# Editing a minibinder against a Bacillus taeanensis SLAP domain-containing protein

A tryptophan on a target helix marked this site on the SLAP domain-containing protein from Bacillus taeanensis. It formed a hydrophobic patch with a neighboring valine, close to an exposed strand backbone and several arginines. The 73-residue minibinder started with its helix 2 across that patch and with helices 3 and 4 reaching the arginines.

Target sequence: MMKQELVYEPTWKRVLSEQDHDLIEKIFERTPPPTEGEIQFIPIRAAYNHRGDLIATALIQNSKNSSFSVYELTLIYKENGTELAKHVFTIPRLHIPPHTTMPWSFLFPKEAQDKKASLIEWELVWEPAMKG

Starting binder: MIDYEKYLKKMSKKELKKLLEDLKVIMFAYGGEEARKELKELLKKYGIPIDEEEPAEDIIEYLIKKIREILKQ

Predicted complex (target, then binder):
């Protein structure tokens, strides 16, 4: 009944090319059916920048009936069940309406990383301020 | 307002493609003051001054748009 809608944070919209939009839309269309009542992260791409920060770009799928805001959100970057990085995020610009999917890039500073990542078959897992 | 197009037109296609990707990362990964700090650091690498009166997001959007236009020519 409630369909997911792909929405961009306004600042993202300002810099999206048609090519960027096509890529993100393609990934959104392949996203598995939402799990009702949950927040899920669908991987797009991970990379290191020149300083060794780990950048994980993902779709944030909000399948709740309420808005989701990123405030002191603990995210864990995992590969094959192993935690490789952990960081707390507060992103005032990002508000995710009910049943809405939005892309975002999460930067894990070098000091937040435990081990070198392969950047392959990774996931983001958030810790449970949300389980209430 | 700084004439950014003047600086961009002096850059090679290889440099412009690199700068474009780095600008996108700033826009997609950072917010607020962090984006400005990262932008200032990035543009310094290319000898490009930053307009201290403009929001970082406005500068990034303009640069990305102009780089894409230059690369299409």
């Amino acid at each position: 009944m409630m369909k997911q809608e792909l929405v961009y944070e306004p600042t993202w919209k300002r810099v999206l090319s048609e090519q960027d939009h096509d890529l993100i839309e393609k990934i959104f269309e392949r996203t598995p059916p939402p799990t009702e009542g949950e927040i899920q992260f669908i991987p797009i791409r991970a990379a290191y920048n020149h300083r060794g920060d780990l950048i994980a770009t993902a779709l944030i799928q909000n399948s709740k009936n309420s808005s989701f805001s990123v405030y002191e959100l603990t995210l864990i970057y995992k590969e094959n069940g192993t935690e490789l990085a952990k960081h707390v995020f507060t992103i005032p610009r990002l508000h995710i309406p009910p049943h809405t999917t939005m892309p975002w890039s999460f930067l894990f500073p070098k000091e937040a990383q435990d081990k070198k990542a392969s950047l392959i078959e990774w996931e983001l897992v958030w810790e449970p301020a949300m389980k209430g | 307002m700084i004439d950014y197009e003047k600086y961009l037109k002096k850059m090679s296609k290889k440099e412009l493609k690199k700068l474009l990707e780095d600008l996108k990362v700033i826009m997609f990964a950072y917010g607020g003051e962090e984006a400005r700090k990262e932008l200032k650091e990035l543009l310094k690498k290319y000898g490009i001054p930053i307009d201290e009166e403009e929001p970082a997001e406005d500068i990034i959007e303009y640069l990305i748009k102009k780089i894409r236009e230059i690369l299409k020519q």

Structures and outcomes alike were computed rather than measured, with each edit judged by how a structure prediction model rated the interface. All edits were made in the binder, and each trial was compared with the parent sequence, meaning the best design up to that point.

## 1. M27W and R68W

M27W with R68W was disfavored by the calculation. In the parent sequence, M27 on helix 2 lay against target T11 and V15, while R68 on helix 4 hydrogen-bonded to the V15 backbone and touched target S17. The variant could not be placed reliably. Either tryptophan may have been too bulky.

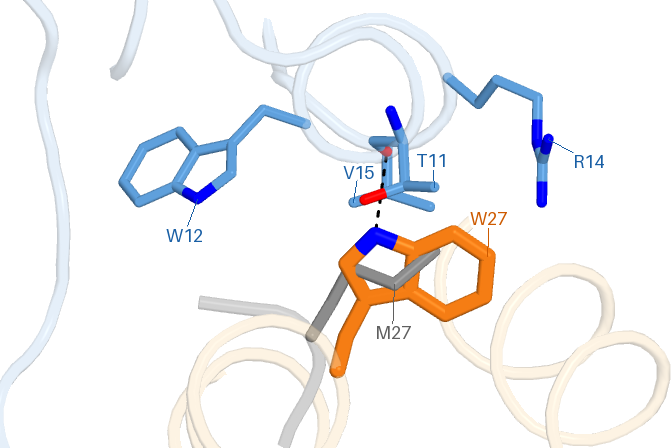
M27W beside target T11, W12, R14 and V15, with the old side chain gray, the new one orange and target residues blue. These views use one predicted model apiece and draw its polar contacts as dashes; only those that persist from model to model count as bonds in the text.

## 2. F28L and E57S

With F28L and E57S, the modelled interface deteriorated. Binder F28 had rested on target W12 and V15 and formed a backbone-to-backbone hydrogen bond with target S105, whereas E57 on helix 4 only grazed target R14. No dependable pose emerged. Losing the aromatic ring seems the likelier cause, though it was not tested separately.

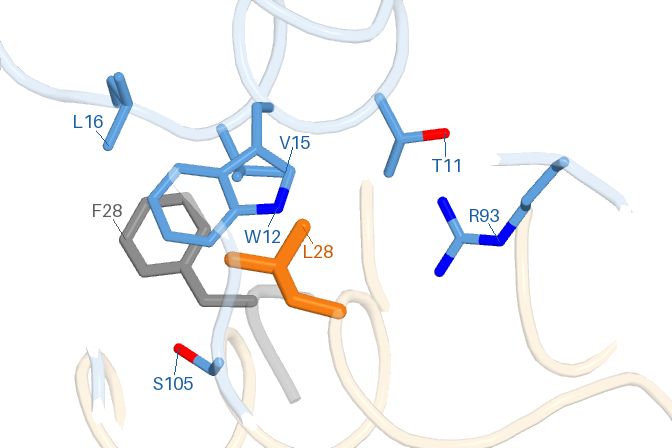
F28L with target W12, V15, L16 and S105.

## 3. G31L and E61D

The calculation disfavored G31L paired with E61D. The binder's loop residue G31 had just brushed target R93, and E61 on helix 4 had contacted target R14 and V15, forming a salt bridge with the arginine. The variant's placement was uncertain. Leucine might have strained the loop, or aspartate might have been too short.

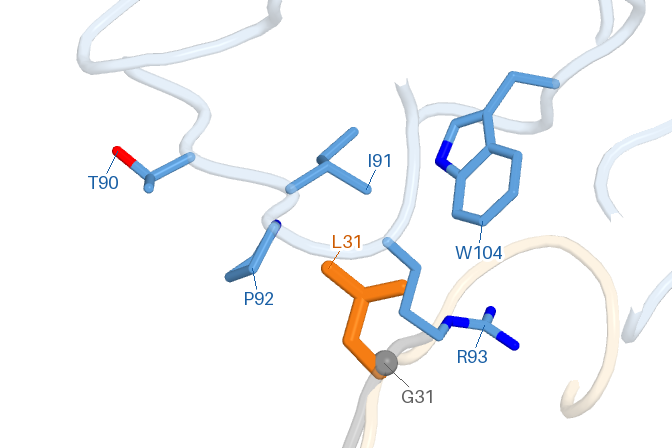
G31L near target P92, R93 and W104, with the variant laid onto the earlier design's pose.

## 4. A29G and E57F

Combining A29G and E57F made the modelled interface deteriorate. Binder A29 had sat against target S105, with E57 at the fringe of target R14, and the model found no convincing arrangement afterward. Glycine may have loosened helix 2, while phenylalanine removed a negative charge near an arginine.

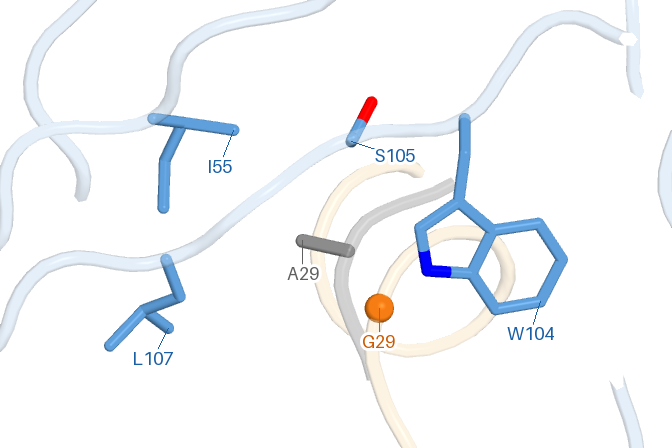
A29G among target I55, W104, S105 and L107.

## 5. E38N

E38N left the modelled interface about as good as before, and the parent sequence was retained. On helix 3, the salt bridge to target R51 became a hydrogen bond, suggesting that a neutral polar partner was sufficient there.

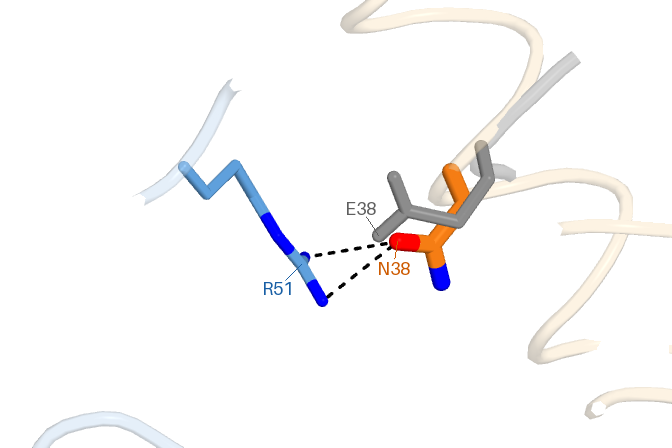
E38N next to target R51.

## 6. Y30F

Y30F was favored by the calculation and entered the parent sequence. Both rings, on helix 2, leaned on target L107. The backbone hydrogen bond between this position and target R93 dropped out, while binder F28 gained one with target W12. The tyrosine hydroxyl appeared dispensable, and removing it may have let the helix settle better against a nonpolar surface.

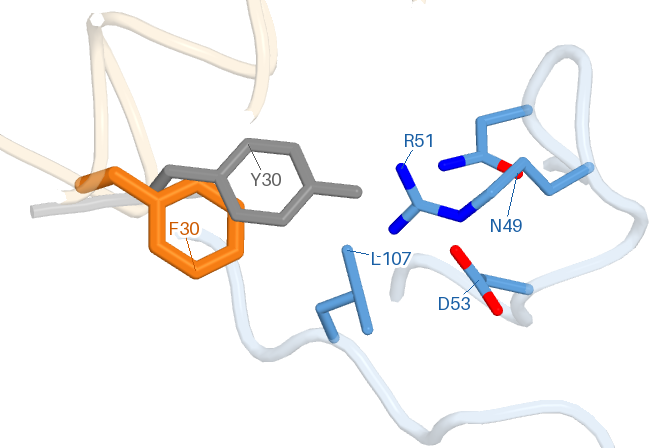
Y30F with target N49, R51, D53 and L107.

## 7. M27Y and K45N

The modelled interface deteriorated sharply with M27Y and K45N. Binder M27 had fitted against target T11, R14 and V15, while K45 on helix 3 scarcely reached target H50. The new pose was too uncertain to interpret, but a rigid ring may have been a poor substitute for flexible methionine.

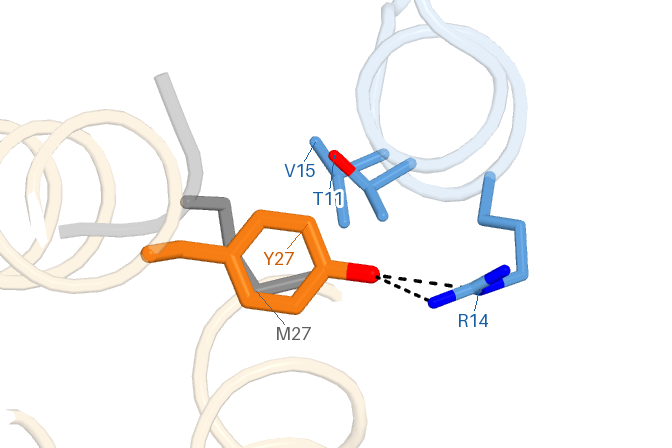
M27Y beside target T11, R14 and V15.

## 8. F28M and I64K

F28M plus I64K was strongly disfavored. Binder F28 had covered target W12 and V15, and I64 on helix 4 had also touched V15. The model could not settle on a complex. Removing the ring and bringing a charge toward the valine could each have disrupted this hydrophobic cluster.

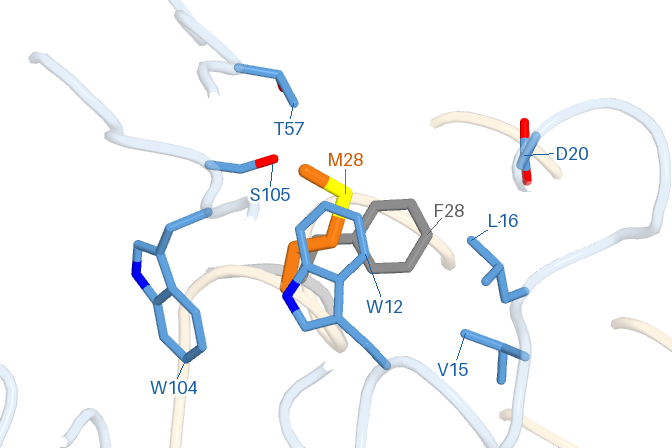
F28M near target W12, V15, W104 and S105, with the variant superimposed on the earlier design's pose.

## 9. E61Q

On its own, E61Q caused a large deterioration in the modelled interface. The glutamate had lain against target R14 and formed a salt bridge with it, and the glutamine variant had no trustworthy pose. Since the side chains are nearly the same size, the negative charge was probably what mattered.

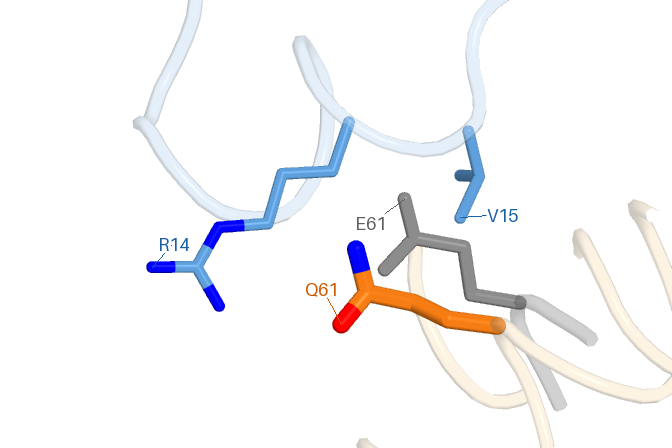
E61Q alongside target R14 and V15.

## 10. K18G

The calculation was essentially indifferent to K18G, which was not carried forward. The lysine on helix 2 had donated a hydrogen bond to the backbone of target Y48. Glycine made no lasting contact, but binder D22 now touched target H50, possibly offsetting the loss.

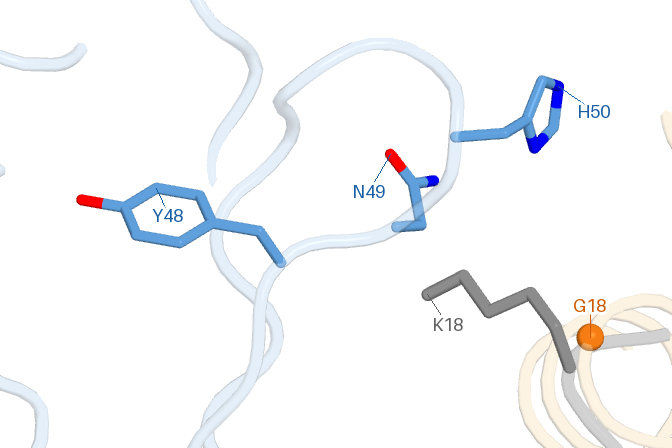
K18G near target Y48, N49 and H50.

## 11. M27F and R68K

M27F together with R68K was disfavored. Binder F27 kept target V15 but lost T11 and R14, and K68 did not reproduce arginine's contacts with target V15 and S17. The binder also shifted: its V25 moved from target I55 to A47 and N49, its K24 lost a salt bridge to target D20, and its F28 lost the hydrogen bond with target W12. Every aromatic tried at position 27 had fared poorly, though always alongside another edit.

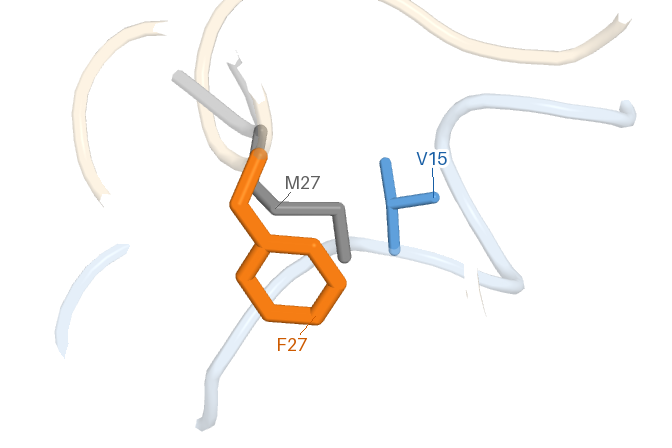
M27F beside target V15, with the old binder laid onto the new pose.

## 12. E21F and K45L

With E21F and K45L, the modelled interface improved greatly, and both joined the parent sequence. E21 on helix 2 had made no consistent contact, whereas F21 lay across target A47, N49 and I55. Binder L45 rested on target H50, which lysine had hardly reached, and binder D22 gained contact with H50 and a hydrogen bond to its backbone. Covering more surface with nonpolar side chains plausibly explains the gain, but the credit belongs to the pair.

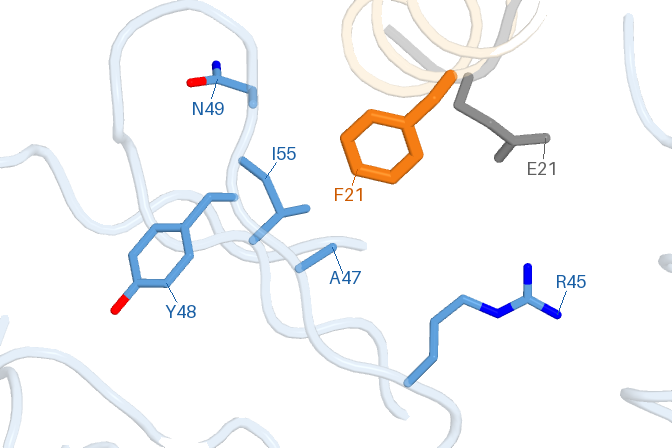
E21F with target R45, A47, Y48, N49 and I55.

## 13. E61M

The calculation disfavored E61M. Methionine still touched target R14 and V15 but could not form the salt bridge. Binder F28 also lost its backbone bond to target S105, and binder M27 and I64 lost contact with target R14 and V15, respectively. As with glutamine, filling the space apparently did not replace the charge.

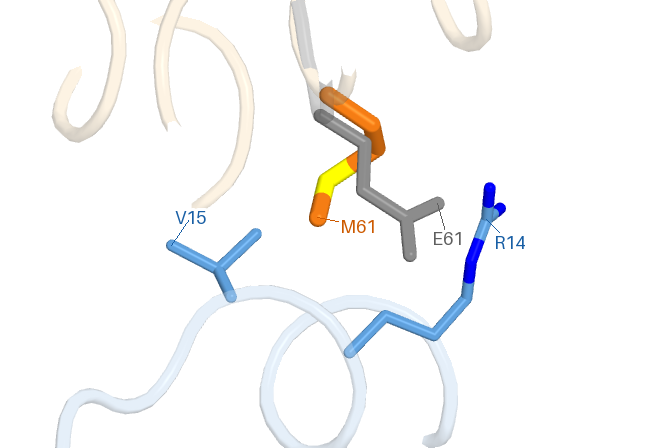
E61M next to target R14 and V15.

## 14. E41R and L42A

E41R and L42A, both on helix 3, made little difference to the calculation and were not kept. Binder R41 traded a salt bridge with target R51 for contact between like charges, and A42 lost leucine's contact with target H50. Binder D22 also let go of H50. These contacts do not explain why the result held steady.

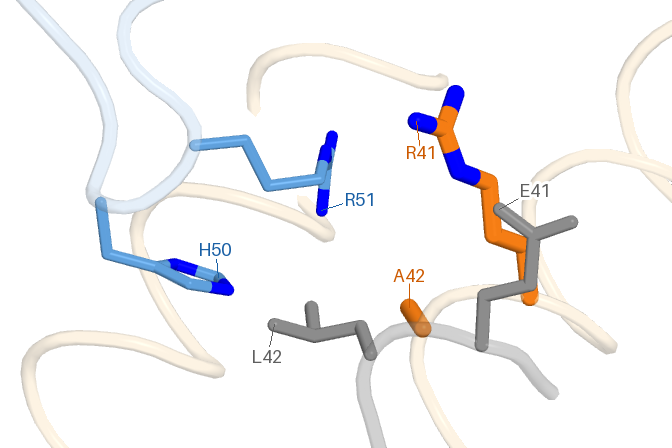
E41R and L42A beside target H50 and R51.

## 15. L45F and I50F

L45F with I50F was favored, giving a new parent sequence. Binder F45 stayed against target H50, and binder E41 gained contact and a hydrogen bond with that histidine. Loop position 50 of the binder had no persistent target contact before or after. A ring at 45 may suit the histidine better, but an internal effect of F50 cannot be excluded.

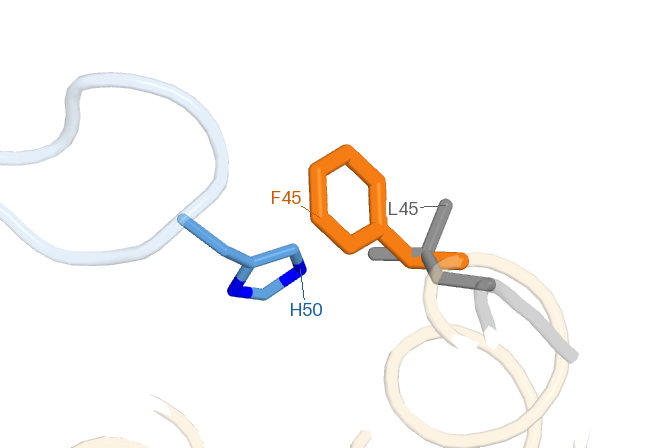
L45F next to target H50.

## 16. L42I and E61D

After L42I and E61D, the modelled interface deteriorated. Binder I42 still touched target H50, and D61 kept the salt bridge to target R14. However, R14 lost its salt bridge with binder D58 and its contact with binder M27. The shorter acid may have drawn the arginine away from those partners, although L42I could also have contributed.

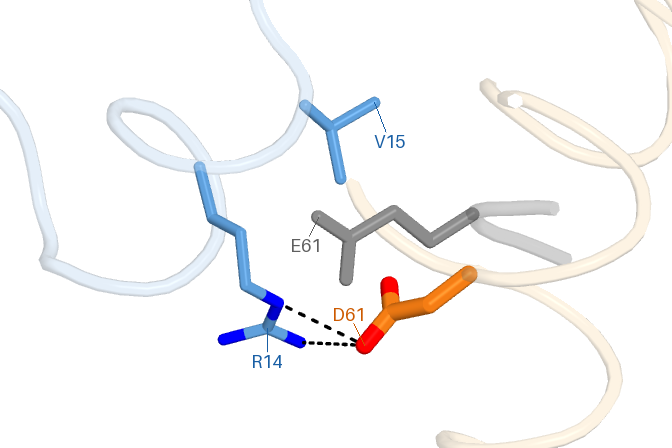
E61D with target R14 and V15.

## 17. F21L and E41R

The pairing of F21L and E41R was disfavored. Binder L21 only skimmed target Y48, giving up phenylalanine's contacts with A47, N49 and I55. Binder R41 lost glutamate's bonds to target H50 and R51 and put a positive charge beside the latter. E41R had been tolerated in trial 14, which points toward F21L, although E41 had not then been engaging H50.

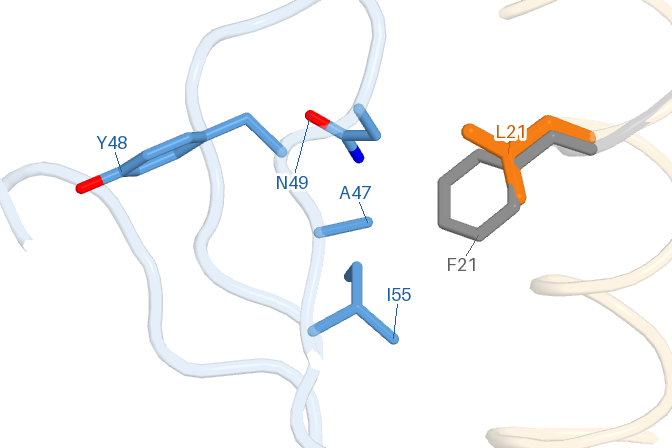
F21L among target A47, Y48, N49 and I55.

## What this target wants from a binder

The best design came from trial 15 and carried E21F, Y30F, K45F and I50F. The calculation favored it strongly over the start, and its interface was predicted with confidence.

Final binder: MIDYEKYLKKMSKKELKKLLFDLKVIMFAFGGEEARKELKELLKFYGIPFDEEEPAEDIIEYLIKKIREILKQ

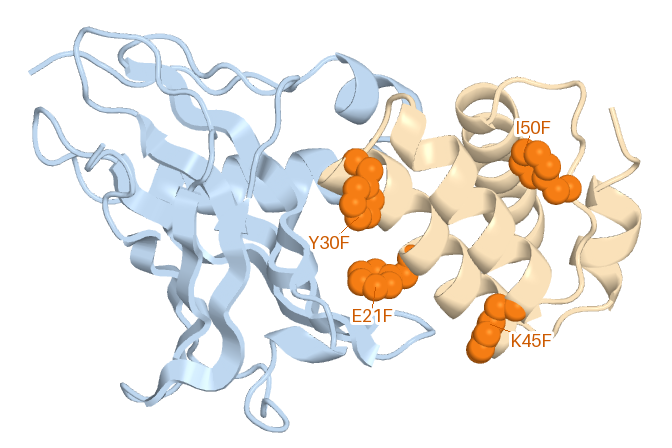
The whole final complex, with the target pale blue, the binder pale orange and side chains that differ from the start as orange spheres.

The predictions favored a hydrophobic face on binder helix 2: F21 over target A47, N49 and I55, flexible M27 against T11, R14 and V15, F28 on W12 and V15, A29 at S105, and F30 on L107. Binder F45 extended that face to target H50, while binder I64 and R68 met the side chain and backbone of target V15.

The clearest charge preference was for glutamate at binder position 61, facing target R14 alongside binder E57 and D58. Individual salt bridges to target R51 appeared more negotiable.

The predictions argued most directly against neutral replacements for E61. With less certainty, because the edits came in pairs, they also argued against aspartate at 61, aromatics at 27, losing the ring at 21 or 28, and replacing A29, G31, I64 or R68 with the residues tried.